# Side-chain substitutions in a minibinder against a PhnB-like protein

The target was a PhnB-like domain-containing protein from Staphylococcaceae.

Target sequence: MTQLIPYLSFESAKEALAYYEDVFEATDVNRLPVGKEQAGQFGVDPEQAEEMTMHSEFKVAGHKLYAADRFGKAGDFNNSMTLSLNWDKSNAEDTAAMTELFNKVAAHDDTKVHMPIEEQFWGGVMGALDDKYGVHWMFNGN

Starting binder sequence: SKELKRELRQELKNLMAAMLEALINEHWNGMGDEEFKRVRKELIKDMKPMYKRGLKEIDEIENQ

Co-folded model of the target and the binder:
């Protein structure tokens, strides 16, 4: 089956992976650093190569994402893309887990909450926030 | 049929979520915080009668 996998870039994917593991309870975290022998190819100081990330993967709520460094290039996450976590609201365990996750992320000072997670009048559950890196997250249990 | 009505009710809920998602996207695209709060309140107020009317229309569909 074909998969769609978000590939995120960061100033430091190593630090971002630690954040997602701690704050978003990310699992299956695997990081491929730049090797010292390869540092010249990436334009990085060999003594700092291990801190630089060539490629990595992690999962949020069971869904795979990739991450890598920008290697000195400027970049911000922009308004053109949102990651939406969607689930079946009738699954009480998923609804409880996703609500708890949202509230855990929202409790961090670096999070901007656009809409607190709550049940809507039609019975669906919705919330929206920006994480520390400006990534847009929608939570939608319907 | 009963199955058709169930599917239509779910689609109505999907439409409600989509309307609110569209407003959240405007917030991400630069709508101010106070405007977002005000418009969200007005949108929800308009959505409730739409939802009730939609449910009634679905309930009134005759089985074929």

All structures and changes in binding were computed predictions rather than measurements.

## 1. W28D

Binder W28, in helix 1, lay against target T82, H114, A128 and H136 to M138, with hydrogen bonds to N79, H114 and D130. With W28D, the binder was predicted to hold the target less firmly than the starting design, which remained the running best. Aspartate still reached N79, H114 and H136, but gave up most of the packing and placed a negative charge near target D130. Both effects probably contributed.

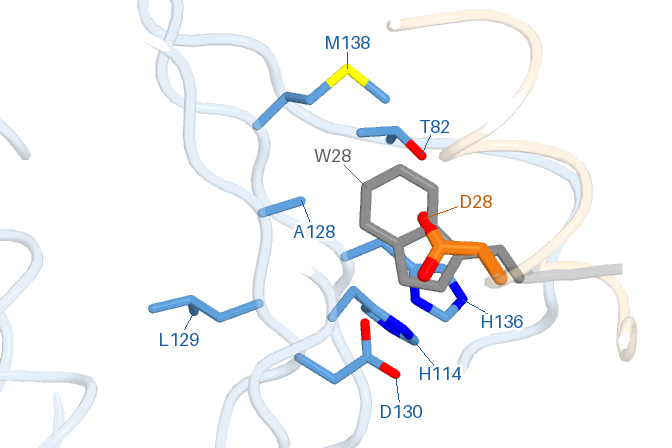
W28D beside target T82, H114, D130 and H136, with the old side chain gray, the new one orange and target residues blue. Here and below, any dashes link polar atoms that lie close in one sampled model; the text follows the consensus of the predictions, so the two can differ.

## 2. N29T and M47V

Binder N29 grazed target N79, while M47, in helix 2, rested on target F121 and W122. The N29T/M47V mutant behaved as a compromised binder in the model and was set aside. Threonine remained marginal, whereas valine lost W122 and scarcely reached F121. Although binder A17 gained contact with W122, the shorter side chain at position 47 seemed the likelier cause.

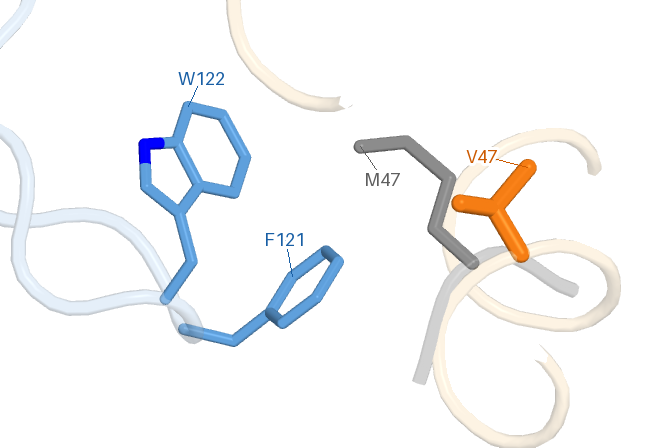
M47V beside target F121 and W122.

## 3. K13Y and L20Q

In helix 1, binder K13 touched target W122 and hydrogen-bonded through its backbone to N142, while L20 sat among target M115, Q120, W122 and M126. For K13Y with L20Q, the prediction was far worse binding, and the pair was dropped. The mutant could not be placed reliably on the target, so its contacts were unknown. A polar amide may have been costly in leucine's largely nonpolar site, but the bulky tyrosine could also have interfered.

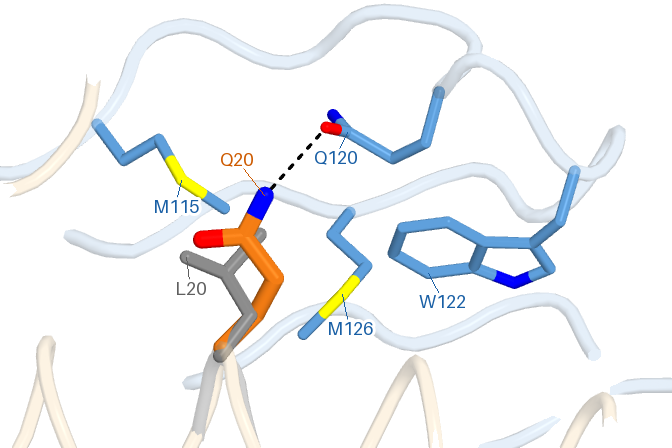
L20Q with target M115, Q120, W122 and M126.

## 4. F36Y

Binder F36, in helix 2, only brushed target H114. With F36Y, the binder was expected to grip less firmly, leaving the running best unchanged. Tyrosine met target M115 and P116, and contacts shifted along helix 1. Binder Q10, K13 and N14 gained interactions around target N140 and N142, but M16 lost target F121, L20 lost Q120, and E21 lost its hydrogen bond to N140. Accommodating the hydroxyl may have displaced the binder unfavorably.

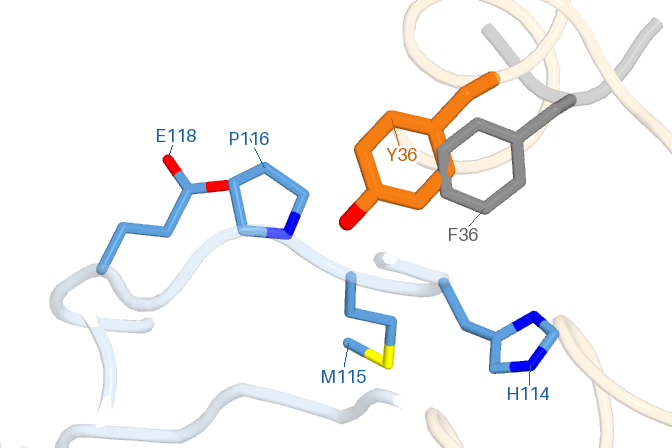
F36Y near target H114, M115 and P116, with the old binder laid onto the new pose.

## 5. N29D

Binder N29, in helix 1, made only glancing contact with target N79. The N29D mutant was modelled as equivalent to the running best and was not retained. Aspartate formed a hydrogen bond to N79, which perhaps repaid no more than the cost of removing water from the two groups.

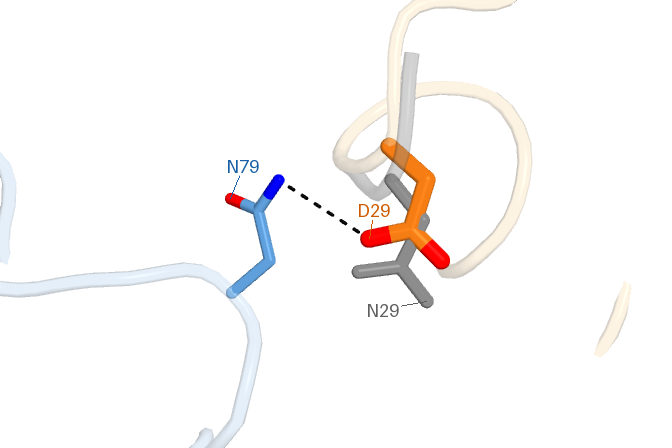
N29D beside target N79.

## 6. N14S and L20F

Binder N14, in helix 1, hydrogen-bonded to target N142, and L20 contacted target M115, Q120, W122 and M126. N14S with L20F made no appreciable difference to predicted binding, and neither was kept. Serine scarcely reached N142, while phenylalanine preserved all of leucine's partners. Binder E21 and R40 lost their packing against target M126 and M115, respectively. Position 20 apparently tolerated a larger hydrophobic group, although opposing effects could have cancelled.

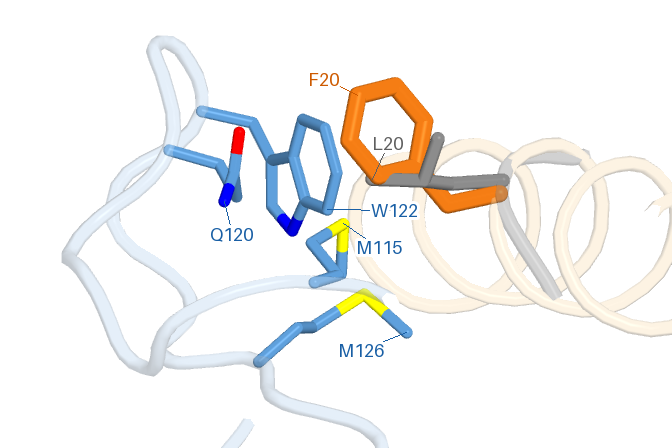
L20F among target M115, Q120, W122 and M126.

## 7. K48H

Binder K48, in helix 2, leaned against target F121. With K48H, the binder was predicted to hold the target about as firmly, so lysine stayed. Histidine also lay against F121, though binder M16 lost contact with that ring. Either side chain seemed able to supply the required surface.

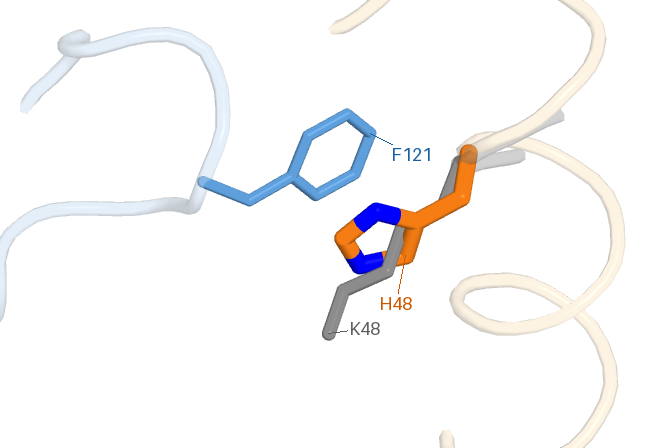
K48H beside target F121.

## 8. K13S

Binder K13 combined packing against target W122 with a backbone hydrogen bond to N142. The K13S mutant matched the running best in the model and was not carried forward. Serine kept the backbone bond but lost W122, suggesting that the lysine side chain contributed little.

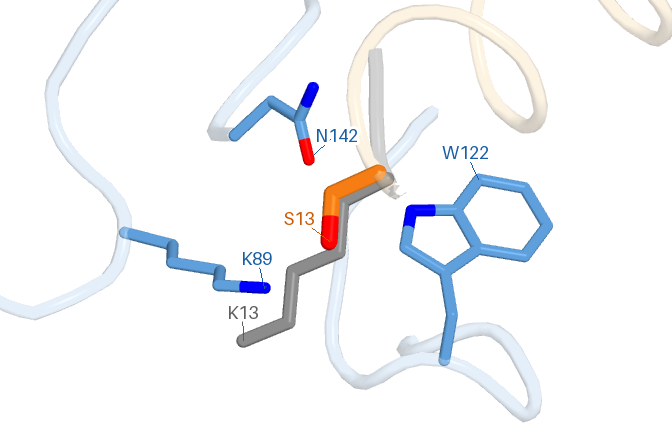
K13S near target K89, W122 and N142.

## 9. A17Q and R40V

Binder A17, in helix 1, lay just within reach of target W122, M126, N140 and N142. In helix 2, R40 touched target M115 and formed a salt bridge with E118. For A17Q with R40V, computed binding was essentially unchanged, and the running best stood.

Glutamine hydrogen-bonded to target W122, N140 and the V125 backbone, and packed against M126 and N142. Valine kept M115 without the salt bridge, and other losses included the bond from binder K13 to N142. The gains and losses may have balanced.

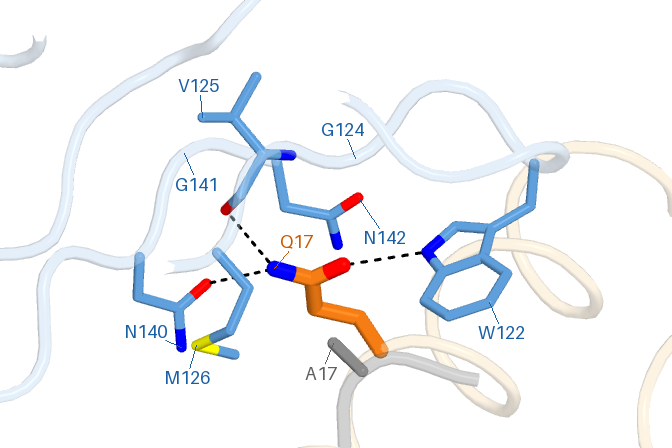
A17Q among target W122, V125, M126, N140 and N142.

## 10. E21K and I24V

In helix 1, binder E21 lay across target M126 and M138 and hydrogen-bonded to N140, while I24 contacted target M115, A128 and M138. With E21K and I24V, the modelled hold on the target weakened, and both were discarded. Lysine kept the same neighbors without the hydrogen bond, and valine no longer reached A128. Looser packing at position 24 or the charge reversal at 21 could have been responsible.

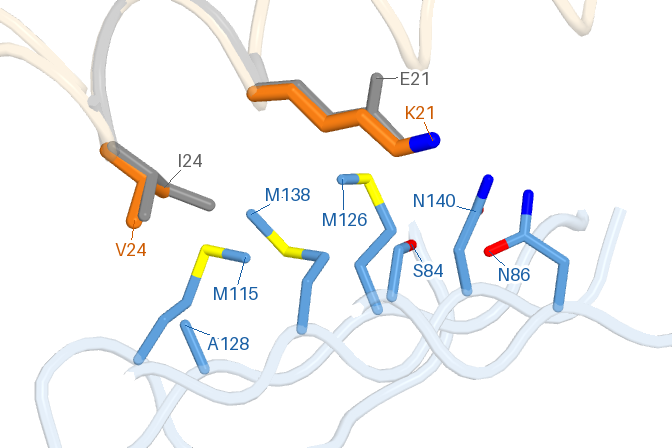
E21K and I24V beside target M115, M126, A128, M138 and N140.

## 11. L20M and F36L

Binder L20 occupied the site formed by target M115, Q120, W122 and M126, and F36 skimmed target H114. The L20M/F36L mutant behaved as a poorer binder in the prediction and was not adopted. Methionine lost Q120, and leucine remained peripheral. Binder R40 gained a hydrogen bond to Q120, while W28 lost target W137. These modest shifts did not clearly explain the decline.

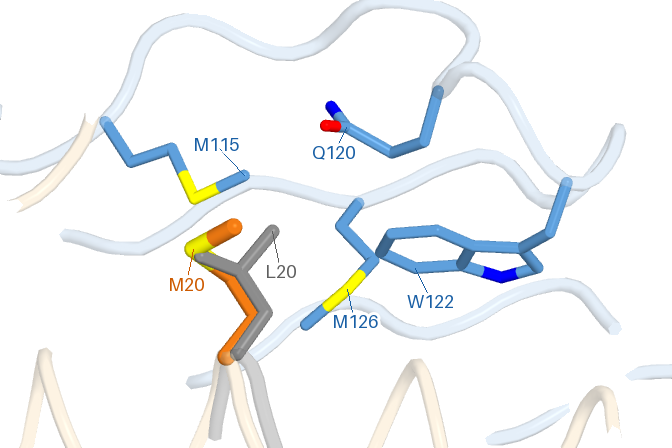
L20M among target M115, Q120, W122 and M126.

## 12. W28F

Binder W28 covered the target surface around T82, H114, A128 and H136, hydrogen-bonding to N79, H114 and D130. For W28F, the prediction was better binding, and this mutant became the running best. Phenylalanine retained packing against T82, H114, A128 and H136, but lost W137, M138 and the hydrogen bonds. Taken with W28D, this suggested that the site rewarded a well-fitting aromatic ring more than polar bonding, although the contacts alone did not explain the smaller ring's advantage.

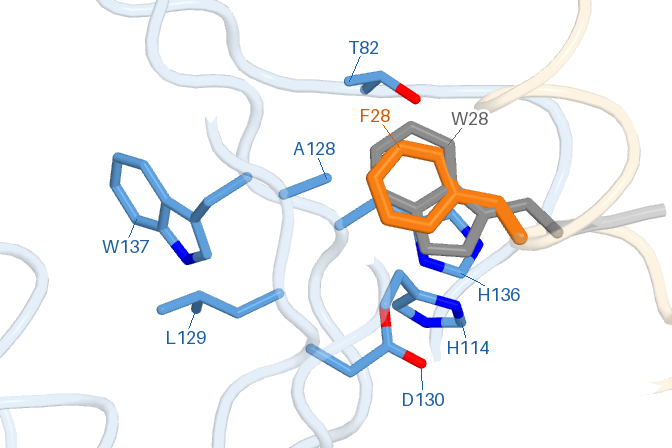
W28F among target T82, H114, A128, D130 and H136.

## 13. E21Q and R40K

In the W28F background, binder E21 touched target M126 and M138 and hydrogen-bonded to N140, while R40 contacted only target M115. With E21Q and R40K, the binder was predicted to hold the target more firmly, and both joined the running best.

Glutamine kept the methionine contacts without the hydrogen bond, and lysine kept M115 while forming a salt bridge with target E118. Binder H27 gained a bond to the H114 backbone, and F36 reached M115. A neutral residue beside the methionines and the new ion pair were both plausible contributors, but neither substitution was tested alone.

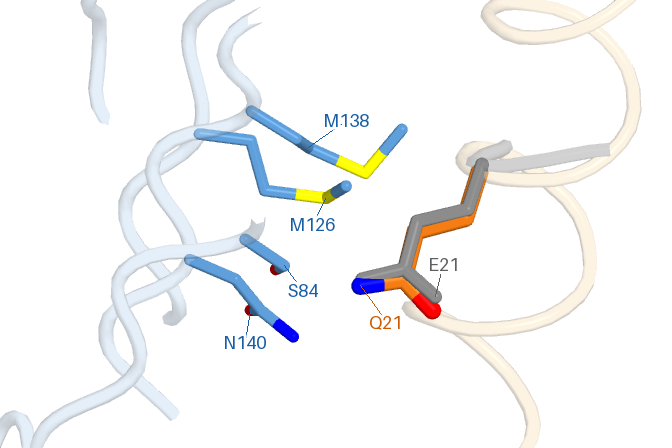
E21Q beside target S84, M126, M138 and N140.

## 14. A18Q, L20I, H27K and N29Q

These substitutions all fell in helix 1. Binder A18 had no stable target partner, L20 touched target M115, Q120, W122 and M126, H27 lay against target H114 and bonded to its backbone, and N29 grazed target N79 and H136. The combined mutant behaved as an improved binder in the model and became the running best.

Q18 stayed clear of the target, and I20 kept leucine's partners except Q120. K27 packed against and hydrogen-bonded to H114, despite the nearby positive charge of target K112. Q29 bonded to the N79 backbone, and binder A17 settled against M126. Adjusted packing or the new polar contacts may have helped, but credit could not be assigned to one substitution.

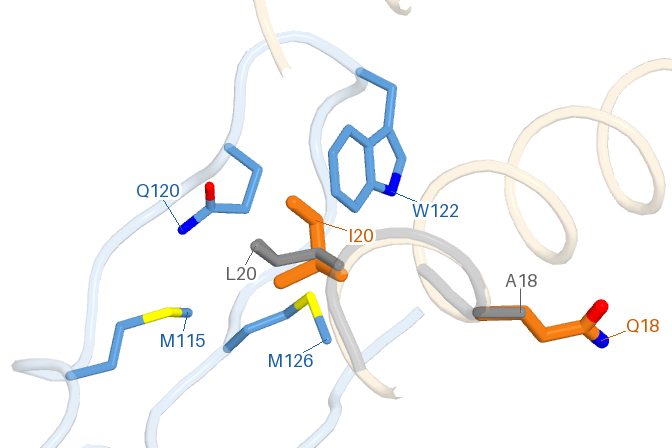
L20I and A18Q with target M115, Q120, W122 and M126.

## 15. M47K and Y51I

Binder M47 and Y51, in helix 2, both rested on target F121 and W122. For M47K with Y51I, computed binding was worse, and the pair was rejected. Lysine made no lasting contact, isoleucine reached only F121, and binder Q21 lost target M126. As in the mutant containing M47V, uncovering the target's aromatic pair was the likely cost.

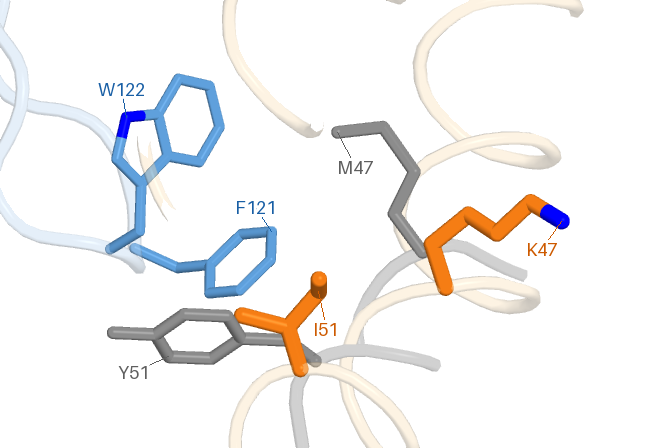
Y51I and M47K beside target F121 and W122.

## 16. A17S and Q21A

Binder A17 touched target M126, and Q21 touched both M126 and M138. With A17S and Q21A, the binder was expected to hold about as firmly, and neither was retained. Serine kept M126, added target W122 and hydrogen-bonded to N142, while alanine kept only M138. The gain at position 17 may have offset the loss at 21.

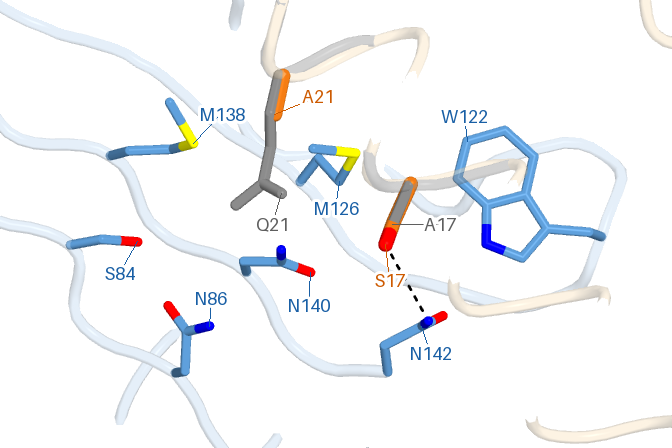
A17S and Q21A near target W122, M126, M138 and N142.

## The final design and the target's preferences

The best design overall was mutant 14, which carried A18Q, L20I, E21Q, H27K, W28F, N29Q and R40K. It was predicted to bind far better than the starting design, and its interface was modelled with confidence.

Final binder sequence: SKELKRELRQELKNLMAQMIQALINEKFQGMGDEEFKRVKKELIKDMKPMYKRGLKEIDEIENQ

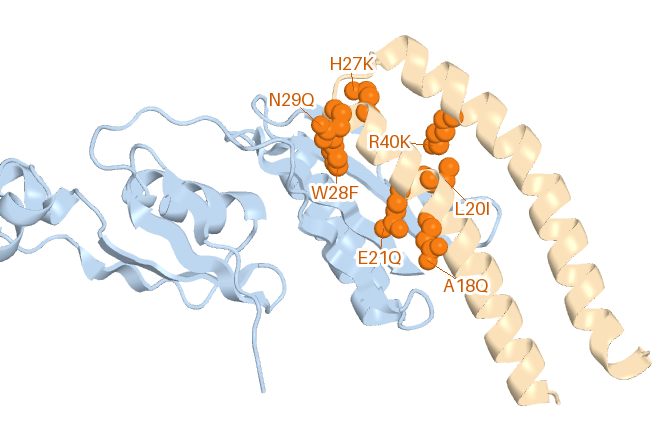
The final complex, with the target pale blue, the binder pale orange and side chains that differ from the start as orange spheres.

The predictions favored a largely hydrophobic interface. On binder helix 1, they favored an aromatic ring at position 28, phenylalanine over tryptophan, against target T82, H114, A128 and H136. Position 20 accommodated isoleucine, leucine or phenylalanine against target M115, W122 and M126, with binder I24 packing alongside. On helix 2, M47 and Y51 covered target F121 and W122, supported by I44, K48 and, from helix 1, M16. Except at position 28, these preferences were inferred from combined substitutions.

Around this core, the best design had glutamine at binder positions 21 and 29 and lysine at 27 and 40, although the K40 salt bridge did not persist in the final model. Positions 13 and 48 tolerated serine and histidine, respectively, and extra hydrogen bonds did not reliably improve predicted binding. The predictions disfavored aspartate at 28 and tyrosine at 36, along with combinations that put glutamine or methionine at 20, paired lysine at 21 with valine at 24, or withdrew helix 2 packing from target F121 and W122.